Scientist: Which surface of the target, a metal-binding protein, does this minibinder cover?

Target sequence: MGERTEILVCIKCKRGTDVTDDGERPGQRLFDELQARGLPEGLDLRAVECLQNCDSGCSVALRGGGDKWTYLYGNLHEASHLDTLIEGAALYHETSDGLIPWRTRPEHFKRNCIARIPPLEDNNG

Starting binder: NNPMRQKMIKIVKIRIKRLEKIFDILDKEMMKNKDPEDPELLEKLFIVGRRIRSLKEPLEKLQ

Here is the predicted structure of the unmutated complex.
């Protein structure tokens, strides 16, 4: 099954700074930079307005359907982590269950996982 | 920049260093583990990682 991987980006993230005259937030910049870069086949980008992680922003969730764990990552910066996000999301996409093997998991993902959500039930009961 | 504040900064940096060592030990244990999501190791890694983050953010303000 060619289920797609969604990269959910919190576009309201301020990364602990005041957003004043220009109105553009770091989370929106992260989204825009990812969109401008273009994603590998099978990955979709999605804007969300709040992931409730203001202290560890910016935040991104990786989601790949009911058979995969969903992961929330924080402390993401558009100037530093675009390659990490794209690479990590592609690794996530290639898994059957959303579990990137620890040896290949990006260092940022190892240190900045905020939450993980189990897949939906494996069996139909 | 009073002397008490500088002593607190030093103490926090030492604590961060100790936590980083613990994280590295746990990371090596996870690398040996066949289960990429061993719940006990993962919980420890998340706790230690969260502690490191919680110390680093205020430390920037103190400096």
């Amino acid at each position: 099954m060619g289920e797609r991987t969604e990269i959910l980006v919190c576009i309201k993230c301020k990364r602990g700074t005041d957003v004043t005259d220009d109105g553009e937030r770091p989370g929106q910049r992260l989204f825009d930079e990812l969109q401008a870069r273009g994603l590998p086949e099978g990955l979709d980008l999605r804007a969300v307005e709040c992931l409730q992680n203001c202290d560890s922003g910016c935040s991104v969730a990786l989601r790949g359907g009911g058979d995969k764990w969903t992961y929330l990552y924080g402390n993401l910066h558009e100037a530093s982590h675009l390659d990490t996000l794209i690479e990590g999301a592609a690794l996530y996409h290639e898994t059957s269950d959303g579990l990137i093997p620890w040896r290949t998991r990006p260092e940022h993902f190892k240190r900045n996982c905020i939450a993980r959500i189990p897949p939906l039930e494996d069996n139909n009961g | 920049n009073n002397p008490m504040r500088q002593k607190m900064i030093k103490i926090v940096k030492i604590r961060i260093k100790r936590l980083e060592k613990i994280f590295d030990i746990l990371d090596k244990e996870m690398m040996k583990n066949k289960d990429p999501e061993d719940p006990e190791l993962l919980e420890k890694l998340f706790i230690v990682g969260r502690r490191i983050r919680s110390l680093k953010e205020p430390l920037e303000k103190l400096q």

Colleague: Its two helices cover a positively charged patch around target W102, R103, K110 and R111. Every structure here, and every gain, loss or tie, is computed rather than measured.

Scientist: Binder D27 hydrogen-bonds to target W102 and forms a salt bridge with K110. Does D27V favour binding or disfavour it?

Colleague: It strongly disfavours predicted binding, and no reliable pose emerges. Valine can make neither polar contact, which may be why.

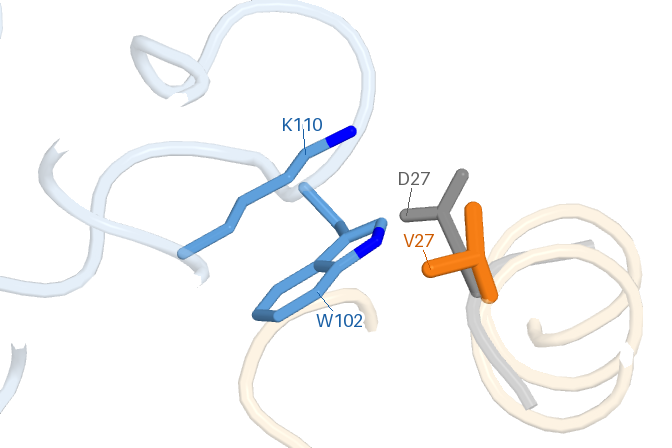
D27V overlaid on the earlier pose beside target W102 and K110, with the old side chain gray, the new one orange and target residues blue. Here and below, any dashes link polar atoms that lie close in one sampled model; the description keeps to bonds found in a majority of the models.

Scientist: Binder F46, in the second helix, rests against target C113. Would F46I disrupt binding?

Colleague: No, predicted binding looks undisturbed. Isoleucine still reaches C113, so the ring seems dispensable, although binder E20 loses its salt bridge to target R111. The start remains the incumbent.

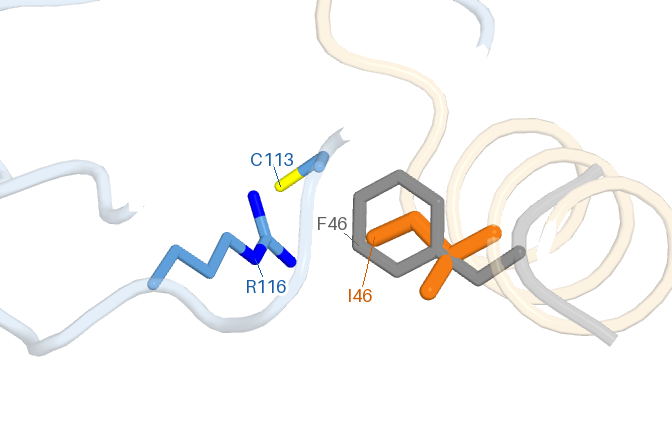
F46I beside target C113 and R116.

Scientist: Binder M30 lies against target W102. Would M30G be expected to bind less well than the incumbent?

Colleague: No, comparable binding is predicted, and the edit is not kept. Glycine only grazes W102, and binder F46 leaves target C113. New W102 contacts may compensate: a backbone hydrogen bond involving binder D27 and packing from binder P36.

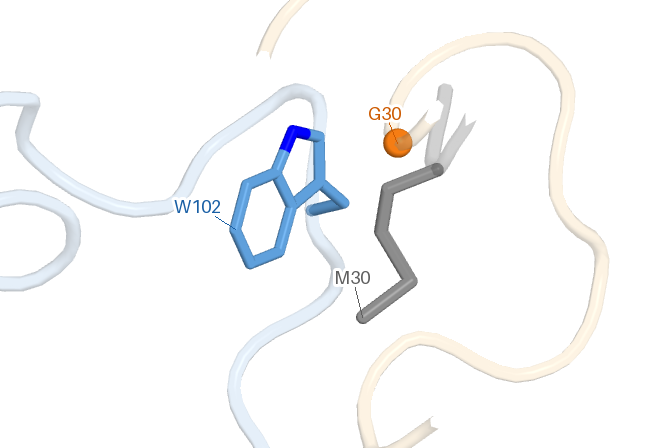
M30G beside target W102.

Scientist: Binder F23, in the first helix, leans on target K110 and R111. What happens with F23W?

Colleague: Predicted binding increases, making this the incumbent. Tryptophan touches the same residues, but its broader ring plausibly covers their long, cationic side chains better.

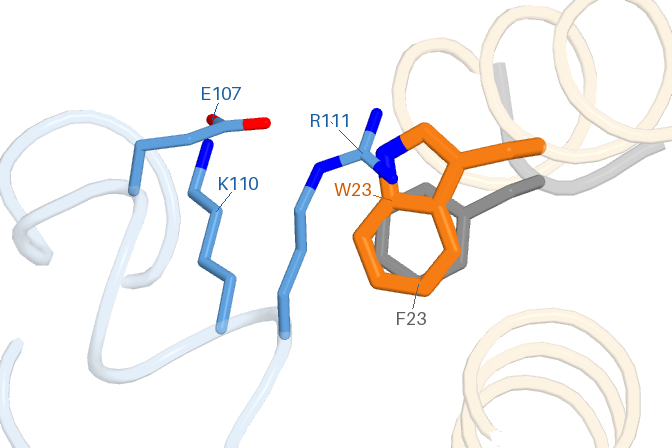
F23W beside target E107, K110 and R111.

Scientist: Binder D27 still engages target W102 and K110. Does D27L favour binding or disfavour it?

Colleague: It heavily disfavours it in the prediction, leaving no dependable pose. Leucine fares like valine, suggesting that a longer hydrophobic group is no substitute for the carboxylate.

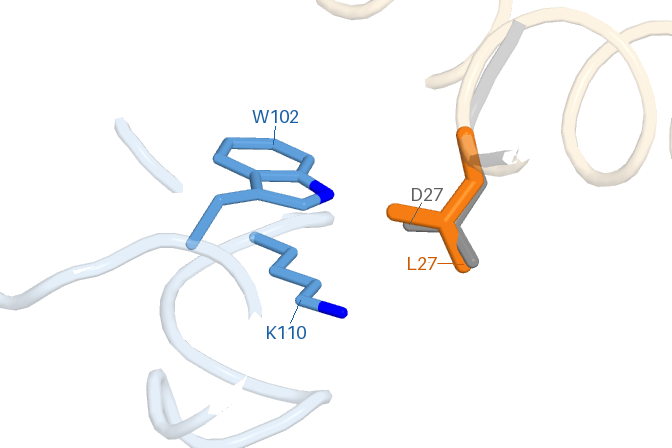
D27L overlaid on the earlier pose beside target W102 and K110.

Scientist: Binder E60, late in the second helix, has no lasting target contact. Would E60R disrupt binding?

Colleague: No, it enhances predicted binding and joins F23W in the incumbent. Arginine has no lasting contact either, but binder W23 and M31 gain packing against target W102, and binder R53 against target N112. The benefit may be indirect; local contacts don't explain it.

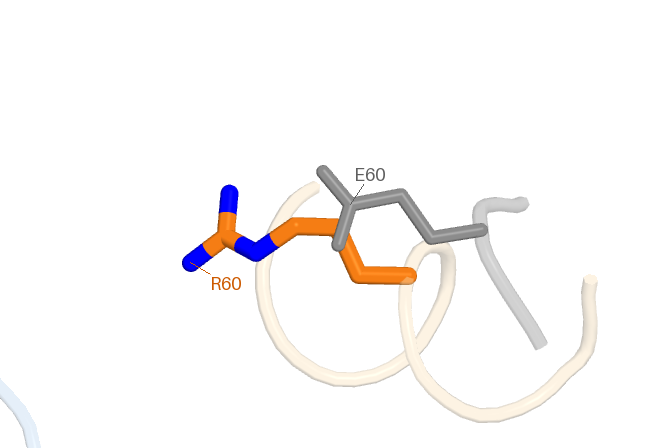
E60R, with no target residue near enough to draw.

Scientist: Besides touching target N112, binder R53 hydrogen-bonds to the backbone of target R111. Would one expect R53T to bind less well?

Colleague: Yes, weaker binding is predicted. Threonine touches target N75 and hydrogen-bonds to N112, which apparently does not repay the loss of arginine's contacts.

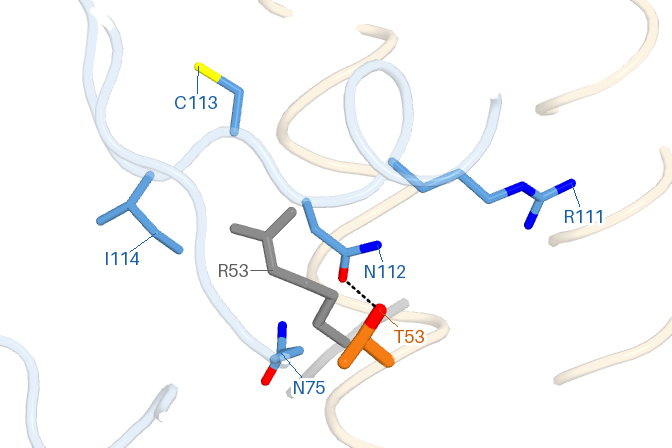
R53T beside target N75, R111 and N112.

Scientist: Binder W23 covers target W102, K110 and R111, while binder D27 bonds to the first two. What happens with W23D/D27W?

Colleague: Predicted binding falls sharply, with no trustworthy pose. Exchanging the ring and the acid probably spoils both packing and polar pairing, though this trial cannot apportion blame.

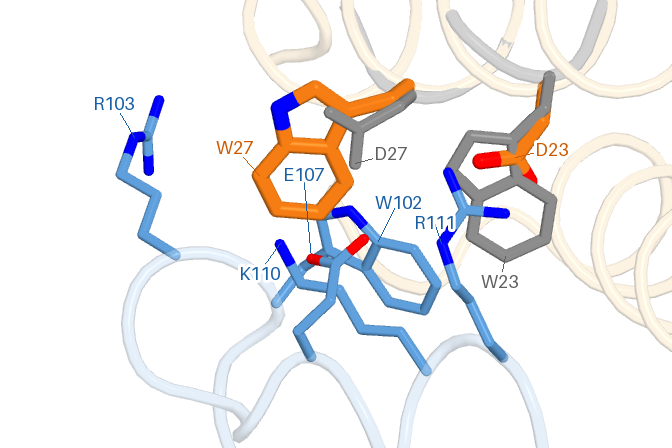
W23D/D27W overlaid on the earlier pose beside target W102, K110 and R111.

Scientist: Binder M30 still sits against target W102. Does M30N favour binding or disfavour it?

Colleague: It disfavours modelled binding. Asparagine keeps the contact, but binder E37 loses target L99 and R105, and binder D27 nears the like-charged target E107. Target R111 switches from binder E20 to D24, and binder N33 gains a backbone hydrogen bond with target R103. The cost may lie in this wider rearrangement.

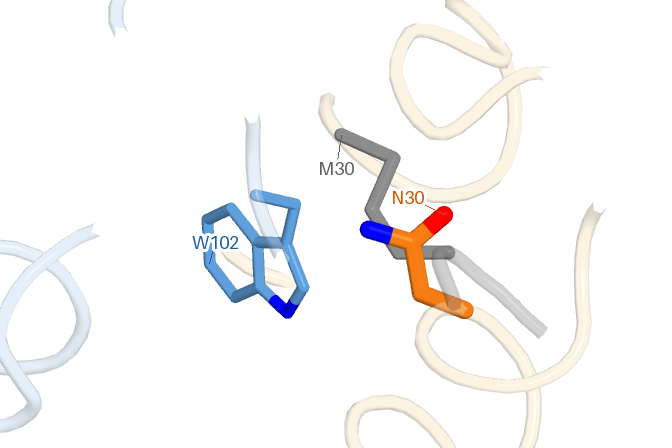
M30N beside target W102.

Scientist: In the binder's loop, E37 touches target L99, hydrogen-bonds to Y71 and forms salt bridges with R105 and R116. Binder K61 has no stable partner. Would E37I/K61Q disrupt binding?

Colleague: No, computed binding looks undisturbed, and the incumbent stays. Isoleucine retains only L99, and glutamine finds no steady partner. Those salt bridges may be worth little overall, as often happens when water competes for the charges.

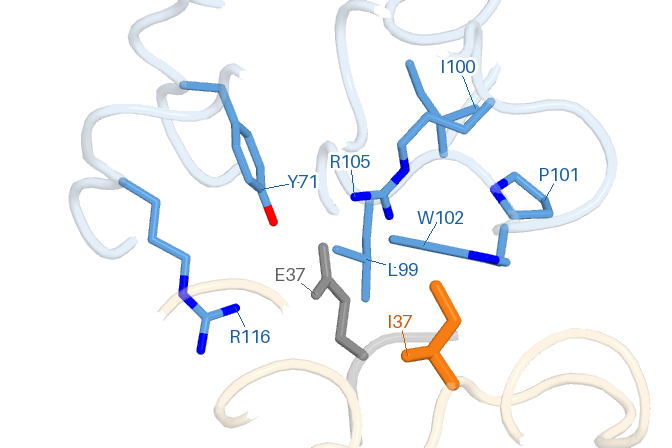
E37I beside target Y71, L99, R105 and R116.

Scientist: With R60 now in the binder, its D27 still bonds to target W102 and K110. Would D27L be expected to bind less well here?

Colleague: Yes, far weaker binding is predicted, again without a credible pose. The need for a polar partner seems to persist in this background.

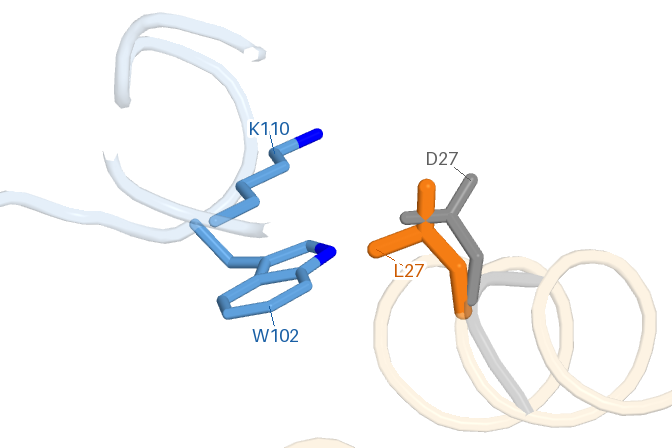
D27L superimposed on the earlier pose near target W102 and K110.

Scientist: Suppose M30Y replaces the binder methionine lying against target W102. What happens to binding?

Colleague: It drops steeply in the prediction, and the binder's placement becomes uncertain. A rigid, bulky ring may crowd W102.

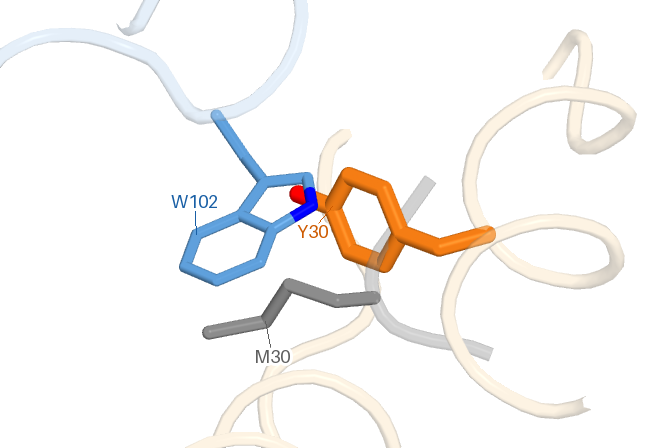
M30Y overlaid on the earlier pose beside target W102.

Scientist: At that same contact with target W102, does M30I favour binding or disfavour it?

Colleague: It disfavours predicted binding. Isoleucine still meets W102, and binder N33 gains the backbone bond with target R103, but binder E20 loses target R111, and binder E37 loses target L99 and R105. Since glycine is tolerated in the starting design, an ill-fitting side chain may cost more than none.

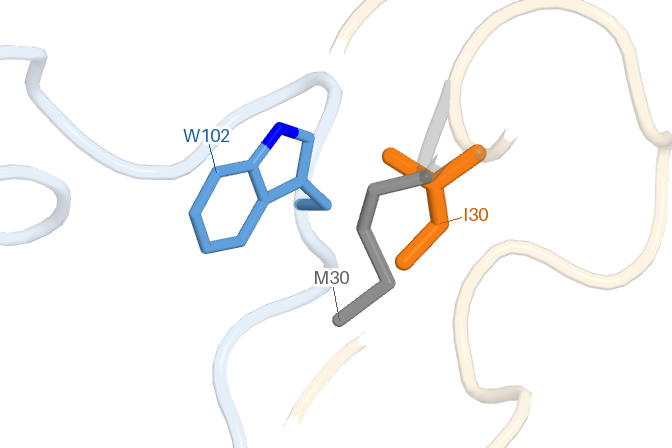
M30I beside target W102.

Scientist: Binder R53 reaches target N112 and the R111 backbone. Would R53Y disrupt binding?

Colleague: Yes, modelled binding weakens. Tyrosine instead lies against target N75 and hydrogen-bonds to it. As with threonine, gaining N75 seems a poor trade.

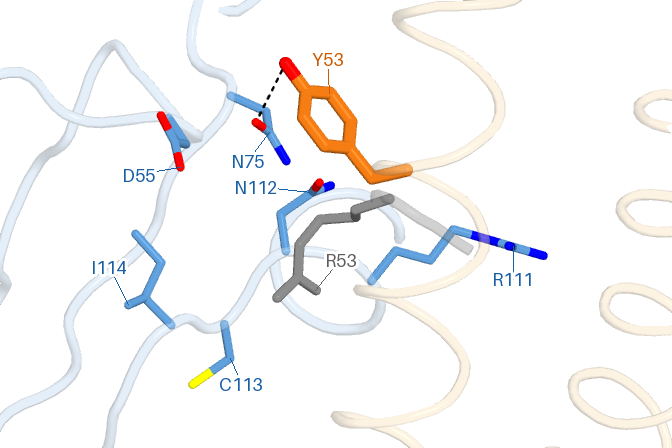
R53Y beside target N75, R111 and N112.

Scientist: Binder L42 touches target W102 and R116, while binder R53 holds target R111 and N112. Would one expect L42Q/R53Y to bind less well than the incumbent?

Colleague: No, comparable binding is expected, and neither edit is kept. Glutamine hydrogen-bonds to target R105. Tyrosine hydrogen-bonds to the target's N53 and S56 backbone, nestling among S56, G74, N75, N112 and I114. Binder F46 and R50 gain contacts with the target strand at A115 and I114, while some contacts elsewhere go. L42Q offsets the tyrosine's cost, perhaps by letting the second helix resettle.

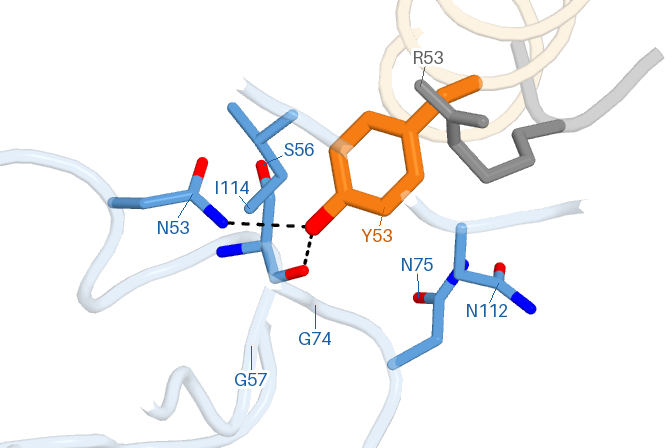
R53Y beside target N53, S56, N75, N112 and I114.

Scientist: Binder E37 meets target Y71, L99, R105 and R116, and binder R53 meets target R111 and N112. What happens with E37N/R53I?

Colleague: Predicted binding increases greatly, and both edits are kept. Asparagine hydrogen-bonds to target R105 and the backbones of L99 and I100, and touches L99 and P101. Isoleucine rests on target N112 and I114. Binder P36 gains a backbone-to-backbone hydrogen bond with target W102, binder D24 replaces E20 at target R111, and binder D27 loses its salt bridge to target K110.

A short amide may let the loop sit closer while isoleucine supplies hydrophobic packing, but neither edit is tried alone.

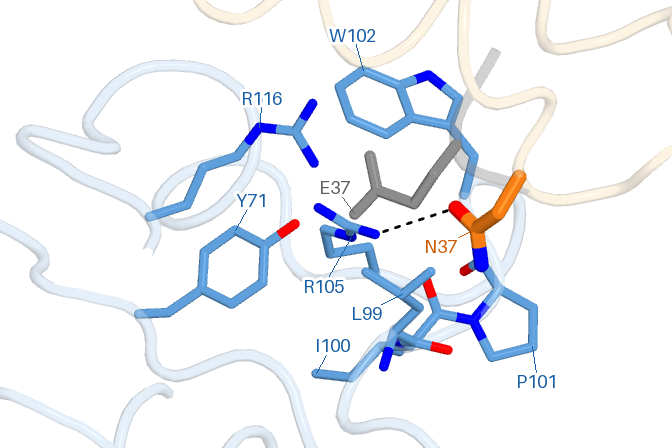
E37N beside target L99, I100, P101 and R105.

Scientist: Which design ranks highest overall?

Colleague: The one carrying F23W/E37N/R53I/E60R, predicted to bind far better than the start, with a confidently modelled interface.

Final binder: NNPMRQKMIKIVKIRIKRLEKIWDILDKEMMKNKDPNDPELLEKLFIVGRRIISLKEPLRKLQ

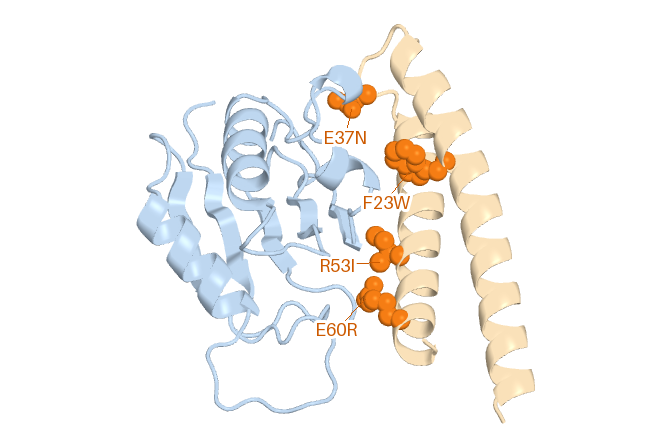
The final complex, with the target pale blue, the binder pale orange and side chains that differ from the start as orange spheres.

Scientist: So what does this target want from a binder?

Colleague: The predictions favour surrounding target W102. On the binder's first helix, that means tryptophan at 23, also covering target K110 and R111, flexible methionine at 30, and aspartate at 27. That aspartate's hydrogen bond may matter more than its salt bridge, which the best design lacks.

They also favour asparagine at binder 37, against the target's loop backbone, together with isoleucine at 53, against target I114. Arginine is preferred to glutamate at binder 60, which ends up hydrogen-bonding to the backbone of target D55. The binder edits to avoid are hydrophobic residues at 27, asparagine, isoleucine and especially tyrosine at 30, and threonine or tyrosine as lone edits at 53.